Biochemist: The target is the flagellar protein FliJ from an unclassified Planctomycetota bacterium, possibly just one domain of it, and the binder is a 72-residue minibinder.

Target: MPPFRFRLATLLRLRELARDERRAELAQAYRAKDLLEEQERAIEQHLASLREAARRACAPGEIDVDRLMEARRFETVLLAQQQDIRQKQQMIDAEVERRRLALVEANREVQVLENLRRRQYERHRAEENRREIKQLDEIAQQRAVGETRP

Starting design: VPIEFLTDEQARAIVRRRREEAEANPSPADRLIRDLVANGGKAGDPNFRRVHRQFRRVMRRFFGPDYDDDDD

A model of the two together, with the target as the first chain:
């Protein structure tokens, strides 16, 4: 009996490669998400430091109007940057979910073929076992016939 | 050529070609991800670096030229 050969092996390989690509794409999206979070934390720190500096410029004594106005103008720059980062985070979060679902679908497609391969292998093993049993029965019949022949 | 007769190299070539076709018209999200990863975070992002330099200049006006913050 020939050894088991899965006739859809190349299709299974294509689906495995596609799944691996979806996995790499998802990993890249998570990396981008982490990089944006790093930028957001840095902008939050800049805002906190700038606001503390502005508060000190209003401390007892004379208010330094030029420094306070510069801090307020730059706060507007940081707030615009923060809004830009948050918009990008929304876009990246949606793309992470899209890529996650694509990986789930690619995994399912691999699983379908793996299950088919397993069922075909089980059928092949069962057929091999029936063939062996039939061969042993034929040997026993030949021995029985030879013993009773003149 | 039926799929069952492809070599591993031929299968990889098919997958690569399909990926390249999809990348010919990237979505805004794909471009953003690619740009973020290529820049390597805040240190490599030209826009973020520009804003950081401006921040340091402003803070030096409040705390003097000795303001000790990471230049990188």
């Amino acid at each position: 009996m020939p050894p088991f050969r899965f006739r859809l092996a190349t299709l299974l390989r294509l689906r495995e490669l596609a799944r691996d690509e979806r996995r790499a794409e998802l990993a890249q999206a998570y990396r981008a998400k982490d990089l944006l979070e790093e930028q957001e934390r840095a902008i939050e720190q800049h805002l906190a430091s700038l606001r503390e500096a502005a508060r000190r410029a209003c401390a007892p004594g004379e208010i330094d109007v030029d420094r306070l106005m510069e801090a307020r103008r730059f706060e507007t720059v940081l707030l615009a940057q923060q809004q830009d980062i948050r918009q990008k985070q929304q876009m990246i979060d949606a793309e992470v979910e899209r890529r996650r679902l694509a990986l789930v679908e690619a995994n399912r497609e691999v699983q379908v073929l793996e299950n088919l391969r397993r069922r075909q292998y089980e059928r092949h093993r069962a057929e091999e076992n029936r063939r062996e049993i039939k061969q042993l029965d034929e040997i026993a019949q030949q021995r029985a016939v030879g013993e009773t022949r003149p | 050529v039926p799929i069952e007769f492809l070599t591993d190299e031929q299968a990889r070539a098919i997958v690569r070609r399909r990926r390249e076709e999809a990348e010919a018209n990237p979505s805004p999200a794909d471009r953003l991800i690619r740009d973020l990863v290529a820049n390597g975070g805040k240190a490599g992002d030209p826009n973020f670096r520009r804003v950081h330099r401006q921040f340091r200049r402003v803070m030096r006006r409040f705390f003097g030229p000795d303001y000790d913050d990471d230049d990188d």

Where is the site?

Structural biologist: It is a long, mostly helical surface mixing charged and nonpolar residues. The binder's first helix lies along the target's T10 to E21, its second near A32 and I92, and its third near I43, A53 and F74. All structures here are computed rather than measured, and every verdict on binding is a prediction from a modelled interface.

Biochemist: Do the binder edits K42P+V51I strengthen, weaken or preserve binding?

Structural biologist: They strengthen it, by this estimate, and both carry forward. In the loop before the third helix, lysine only grazed the target, whereas P42 rests against its E38 and Q39. In that helix, I51 keeps valine's contact with the target's Q81. Proline may steady the loop and isoleucine may fill more space, but their effects can't be separated.

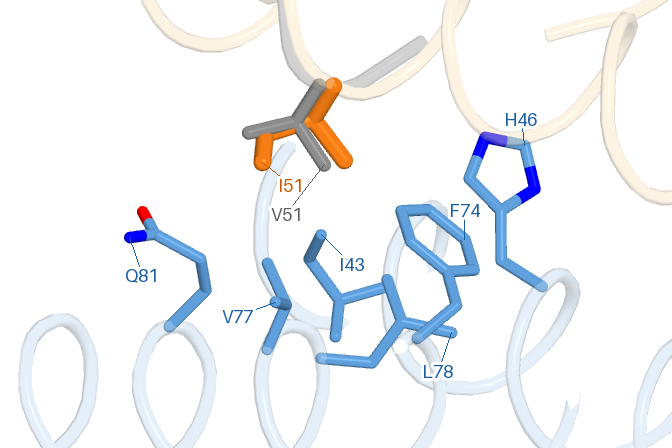
V51I near the target's I43, F74 and Q81, with the old side chain gray, the new one orange and target residues blue. In every panel, a dashed line is a polar contact in that particular model; the text goes by what most predictions agree on, which may be fewer bonds.

Biochemist: Against the best design so far, does D30E+R61F improve binding?

Structural biologist: No, predicted binding is on a par, so neither is kept. In the second helix, E30 retains aspartate's salt bridge to the target's R99. In the third, F61 gives up the bridge to the target's E70 but lies against D66, R67 and E70, perhaps compensating.

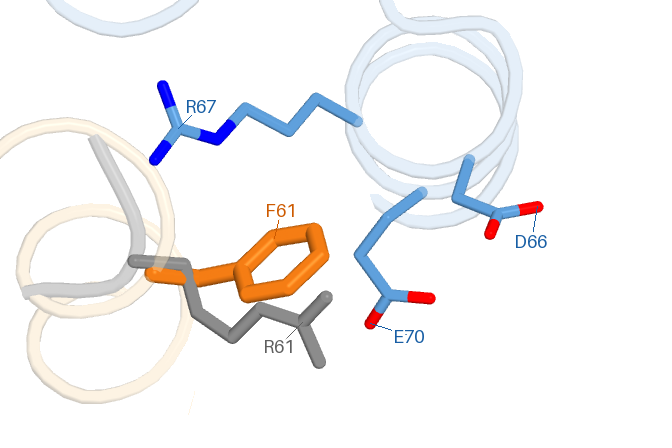
R61F beside the target's D66, R67 and E70.

Biochemist: Could F48M+F63Y give a tighter hold?

Structural biologist: Yes, a tighter hold is predicted, and both stay. In the third helix, M48 trades phenylalanine's contact with the target's A42 for Q39, keeping I43, while Y63 still touches A53. The binder's I51 now reaches the target's I43, and its F62 reaches L68. Flexible methionine may let the helix settle closer, though neither edit is tested alone.

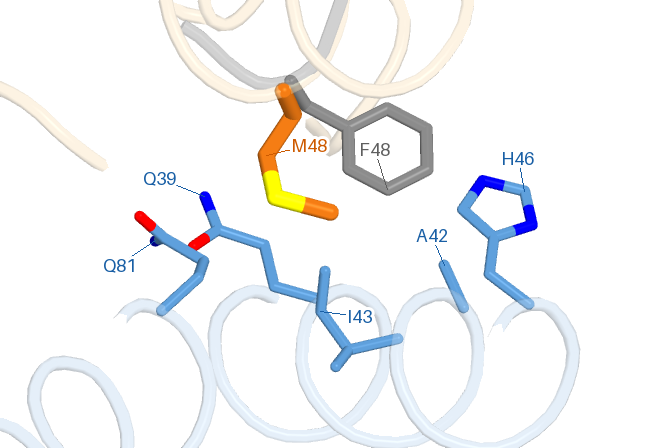
F48M among the target's Q39, A42 and I43.

Biochemist: What is your estimate for I3V+L36Q?

Structural biologist: Binding is preserved, by this estimate, and the edits are left behind. Near the binder's N-terminus, V3 shifts from the target's L14 to T10. In the second helix, Q36 loses leucine's contact with the target's L36 but hydrogen bonds to Q39, plausibly an even trade.

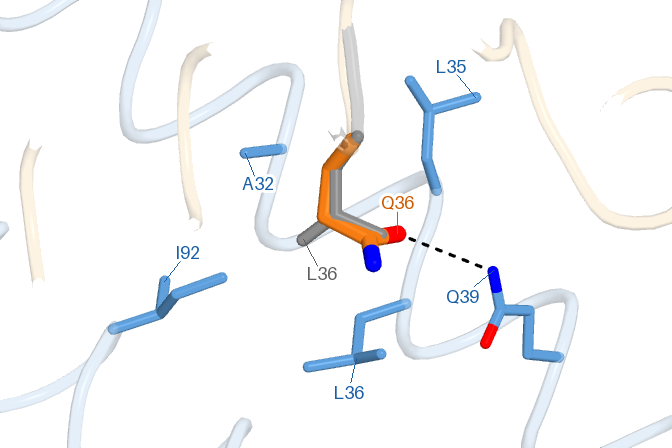
L36Q near the target's A32, L36 and Q39.

Biochemist: Does L36F+Y63T improve on the best design so far?

Structural biologist: No, predicted binding declines, so both are dropped. F36 adds the target's L35 and Q39 to leucine's partners, but T63 no longer reaches A53. The binder's V37 also loses the target's R31, and its I51 loses I43. The new ring may displace its neighbours, or threonine may be too short.

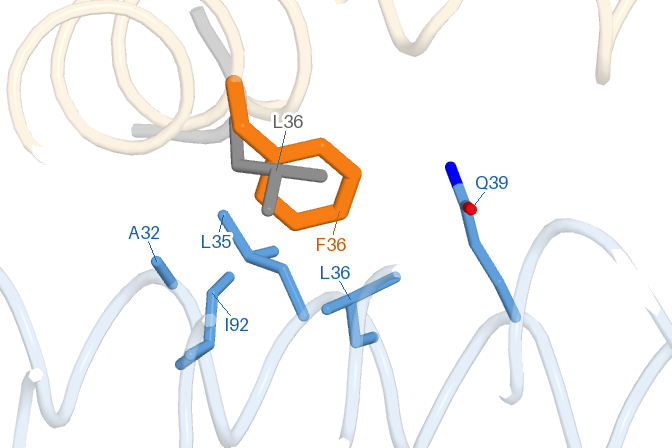
L36F near the target's A32, L35, L36 and Q39.

Biochemist: Could R12V+L32I tighten the hold?

Structural biologist: No, the modelled hold stays similar, and neither is adopted. In the first helix, V12 touches the target's L17 as arginine did. In the second, I32 keeps the target's K88 and I92 and picks up M91, which the binder's A29 loses.

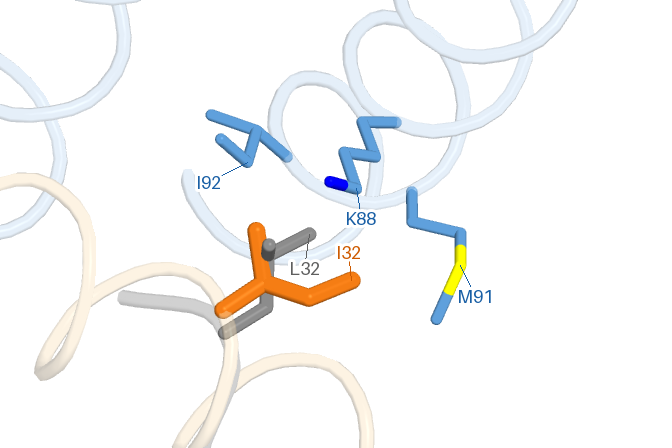
L32I against the target's K88, M91 and I92.

Biochemist: Does A11L+A22R strengthen, weaken or preserve binding?

Structural biologist: It strengthens binding, by this estimate, and both first-helix edits carry forward. Alanine 11 hardly reached the target, while leucine nestles against its T10, R13 and L14. Position 22 had no lasting contact and now forms a salt bridge with the target's E25, despite lying against the target's own R22. The binder's I14 and V15 gain contacts too, so the longer side chains may seat the whole helix better.

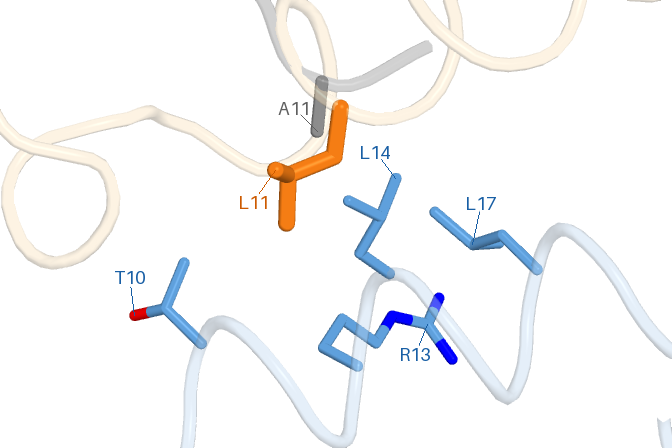
A11L beside the target's T10, R13, L14 and L17.

Biochemist: How does R22Q+I33R compare with the best design so far?

Structural biologist: Predicted binding declines, and both are discarded. Neutral Q22 gives up the salt bridge to the target's E25. In the second helix, isoleucine 33 touched the target's Q28, A29, A32 and E95. Arginine keeps only Q28 and A32 and brings positive charge near R99. Either change could be costly.

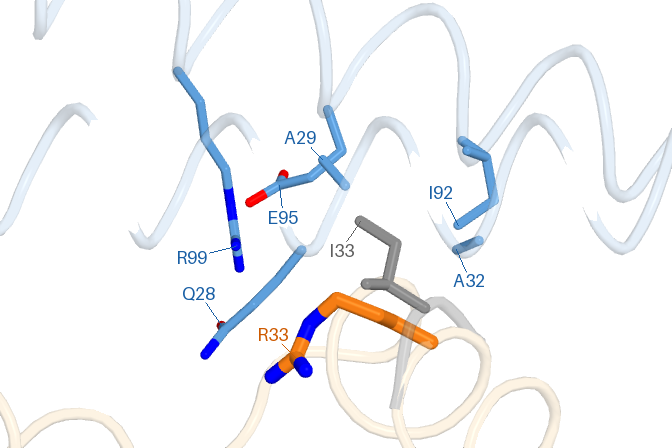
I33R near the target's Q28, A32 and R99.

Biochemist: Could R18L+V37I give a tighter hold?

Structural biologist: No, a similar hold is expected, so nothing changes. In the first helix, arginine 18 only brushed the target's L14, and leucine finds no lasting partner. In the second, I37 keeps the target's Q28 and R31 but loses A32, so the extra carbon seems to buy nothing.

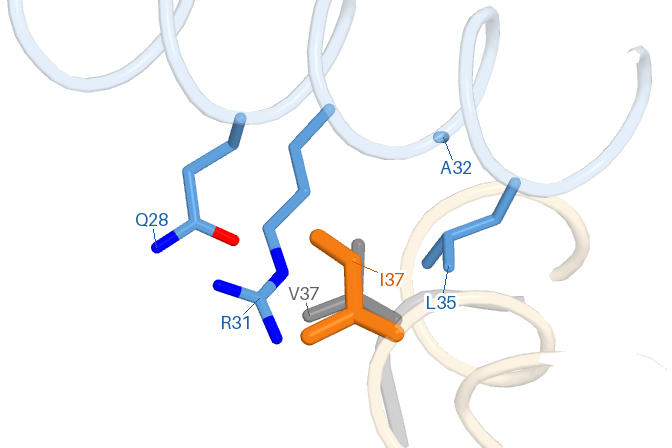
V37I near the target's Q28, R31 and A32.

Biochemist: And your estimate for V37I+D68T?

Structural biologist: Binding is preserved, by this estimate, and neither is kept. I37 again loses the target's A32. Position 68, in the binder's acidic tail, stays clear of the target as either aspartate or threonine.

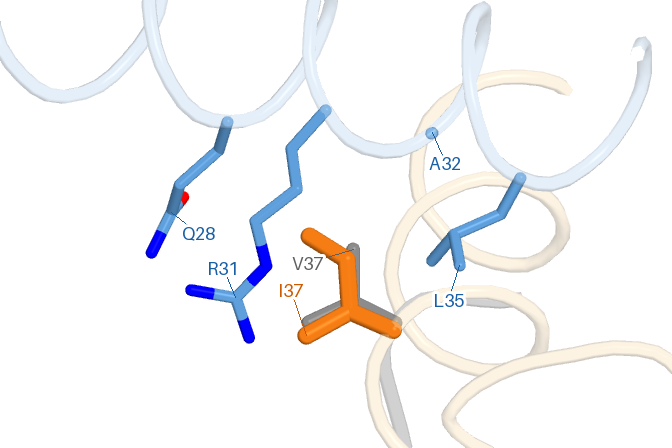
V37I beside the target's Q28, R31, A32 and L35.

Biochemist: Does I33K+P42Q improve on the best design so far?

Structural biologist: No, predicted binding falls sharply, and both are rejected. K33 loses the target's E95 and presses against R99, positive against positive. Q42 merely skims the target's E38 and Q39, where proline sat snugly. Several first-helix contacts vanish too. Repulsion and a looser loop may both contribute.

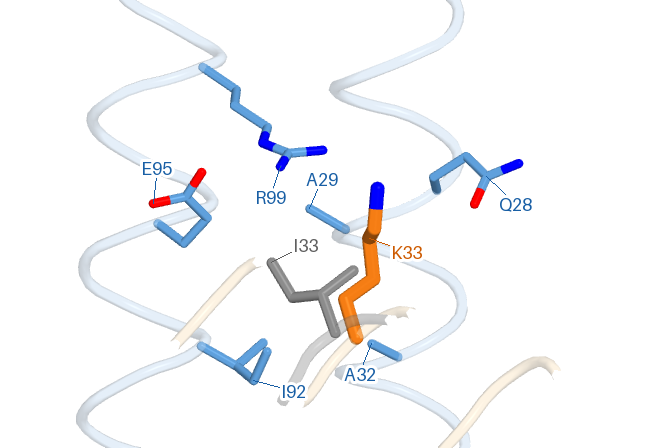
I33K near the target's A32, E95 and R99.

Biochemist: Could E4L+R19K tighten the hold?

Structural biologist: No, the computed hold stays similar, and they are set aside. Near the N-terminus, glutamate 4 scarcely met the target's T10, and leucine makes no lasting contact. In the first helix, K19 keeps arginine's salt bridge to the target's E21, suggesting either positive side chain serves.

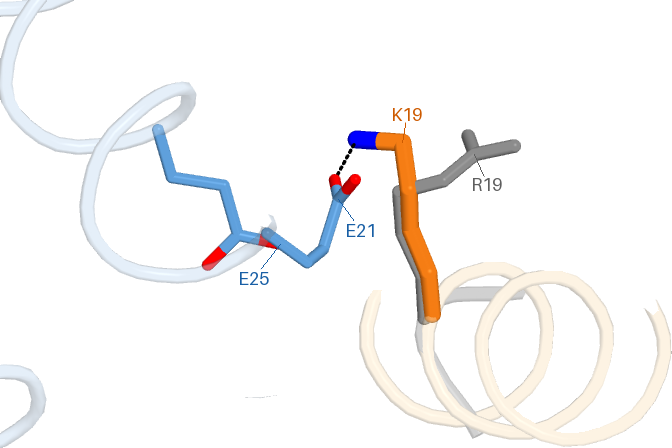
R19K near the target's E21 and E25.

Biochemist: Does M48A+R61M strengthen, weaken or preserve binding?

Structural biologist: It preserves binding, by this estimate, and is not carried forward. A48 loses methionine's contacts with the target's Q39 and I43. M61 lies against the target's R67 and E70 without a salt bridge, and the binder's F62 gains a backbone hydrogen bond to R67. Unless the edits offset each other, neither original side chain seems essential.

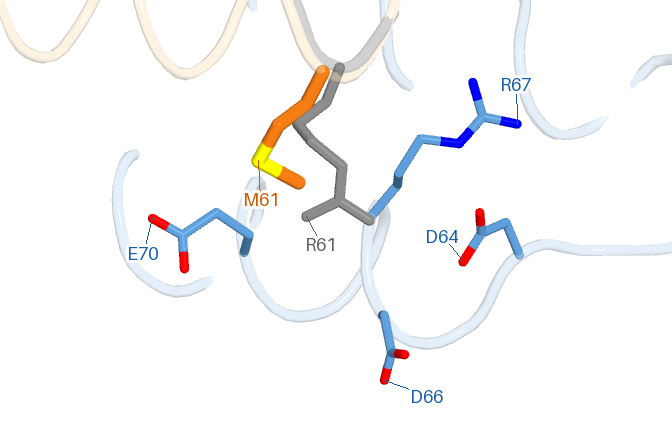
R61M beside the target's D66, R67 and E70.

Biochemist: How does I33F+I51Q compare with the best design so far?

Structural biologist: Predicted binding declines steeply, so both are dropped. F33 loses the target's Q28 and reaches I92 and R99. Q51 leaves the target's I43, hydrogen bonds to H46 and Q81, and touches F74 and L78, while several first-helix contacts disappear. The new contacts don't explain the loss, though a bulky ring or a partly buried amide might.

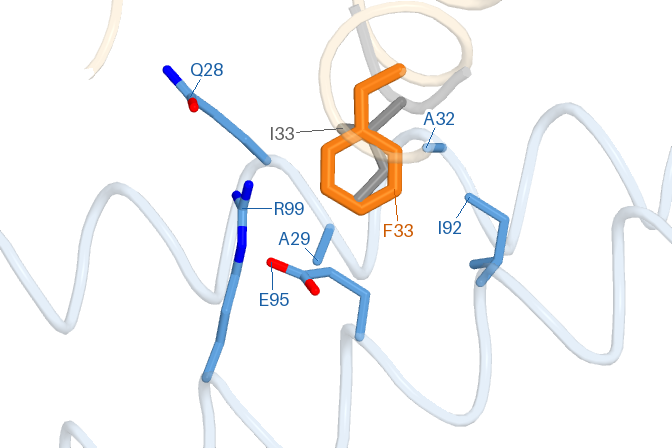
I33F among the target's A29, A32, I92, E95 and R99.

Biochemist: Could R18K+F62Q give a tighter hold?

Structural biologist: No, the predicted hold stays similar, and neither is adopted. K18 loses arginine's faint contact with the target's L14. Phenylalanine 62 spread across the target's A53, A54, A57, R67, L68 and A71. Glutamine keeps A53 and R67 and hydrogen bonds to E70 and the R67 backbone, which may repay the lost nonpolar contact.

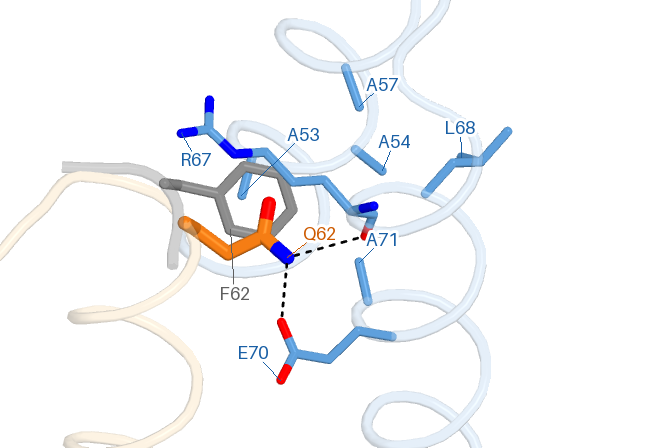
F62Q near the target's A53, R67, E70 and A71.

Biochemist: What is your estimate for R19L+R22N?

Structural biologist: It weakens binding, by this estimate, and is discarded. L19 still touches the target's E21 but cannot pair with its charge, and N22 loses both E25 and the target's R22. Removing these salt bridges probably loosens the first helix.

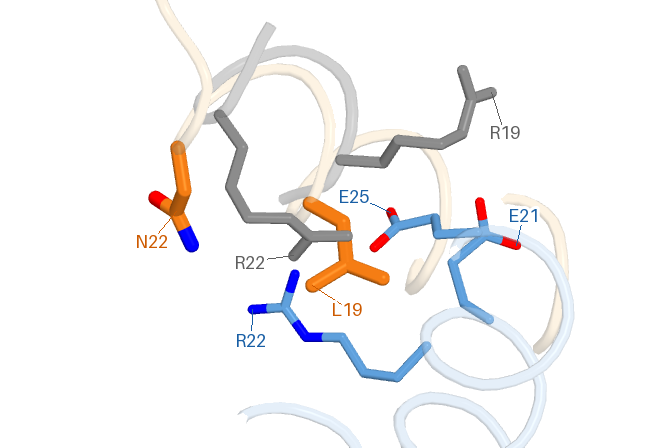
R19L+R22N facing the target's E21, R22 and E25.

Biochemist: Does L11F+Y63W improve on the best design so far?

Structural biologist: No, predicted binding declines, and neither stays. F11 trades the target's T10 for L17, which the binder's R12 loses. W63 keeps the target's A53 and adds R56. The larger rings may crowd their surroundings, but the contacts don't single out either one.

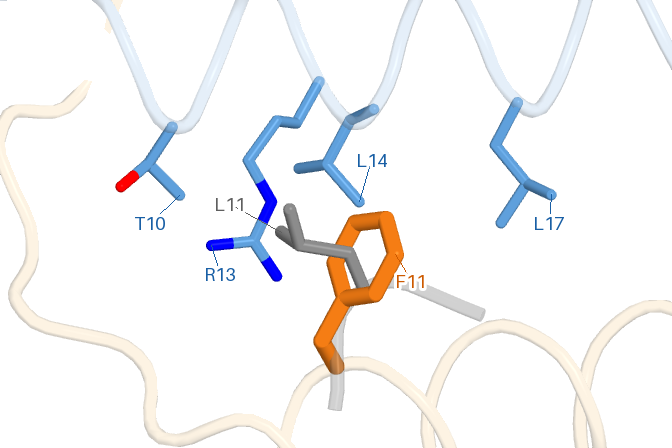
L11F near the target's T10, R13, L14 and L17.

Biochemist: Could R19N+A29M tighten the hold?

Structural biologist: No, a looser hold is predicted, so both are dropped. N19 loses the salt bridge to the target's E21, and the binder's I14 and V15 lose contacts. In the second helix, M29 touches the target's M91 and E95 just as alanine did. The missing bridge is the likelier cause, though it isn't isolated.

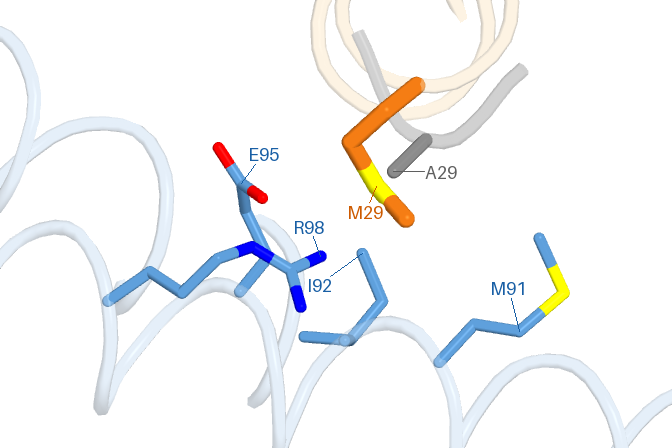
A29M beside the target's M91, I92 and E95.

Biochemist: Which design is best overall?

Structural biologist: The one from round seven, carrying A11L+A22R+K42P+F48M+V51I+F63Y. It is predicted to bind far better than the start, with a confidently modelled interface.

Final design: VPIEFLTDEQLRAIVRRRREEREANPSPADRLIRDLVANGGPAGDPNMRRIHRQFRRVMRRFYGPDYDDDDD

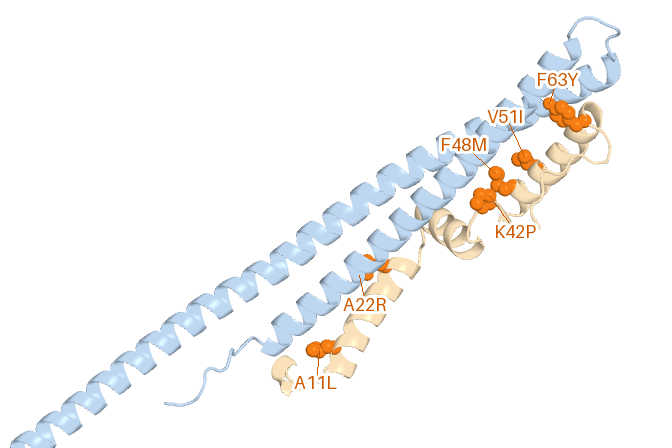
The whole final complex, with the target pale blue, the binder pale orange and side chains that differ from the start as orange spheres.

Biochemist: So what does this target want from a binder?

Structural biologist: The predictions favor contact along all three binder helices, with the caveat that every edit comes paired. On the first, they favor leucine at 11 against the target's T10, R13 and L14, arginine or lysine at 19 for its E21, and arginine at 22 for its E25. On the second, they favor isoleucine at 33 against the target's A29 and A32, followed by proline at 42 in the loop. On the third, they favor isoleucine at 51 near the target's I43 and Q81, and tyrosine at 63 on A53, with F55, V58 and M59 lining the interface unedited.

Binder positions 48, 61 and 62 appear more forgiving, and glutamine is tolerated at 36 and 62, where it finds hydrogen bonds. The predictions argue against neutralizing 19 or 22, putting positive charge at 33 near the target's R99, or placing phenylalanine at 11, 33 or 36. Glutamine at 42 or 51, and threonine or tryptophan at 63, likewise appear only in designs predicted to bind more weakly.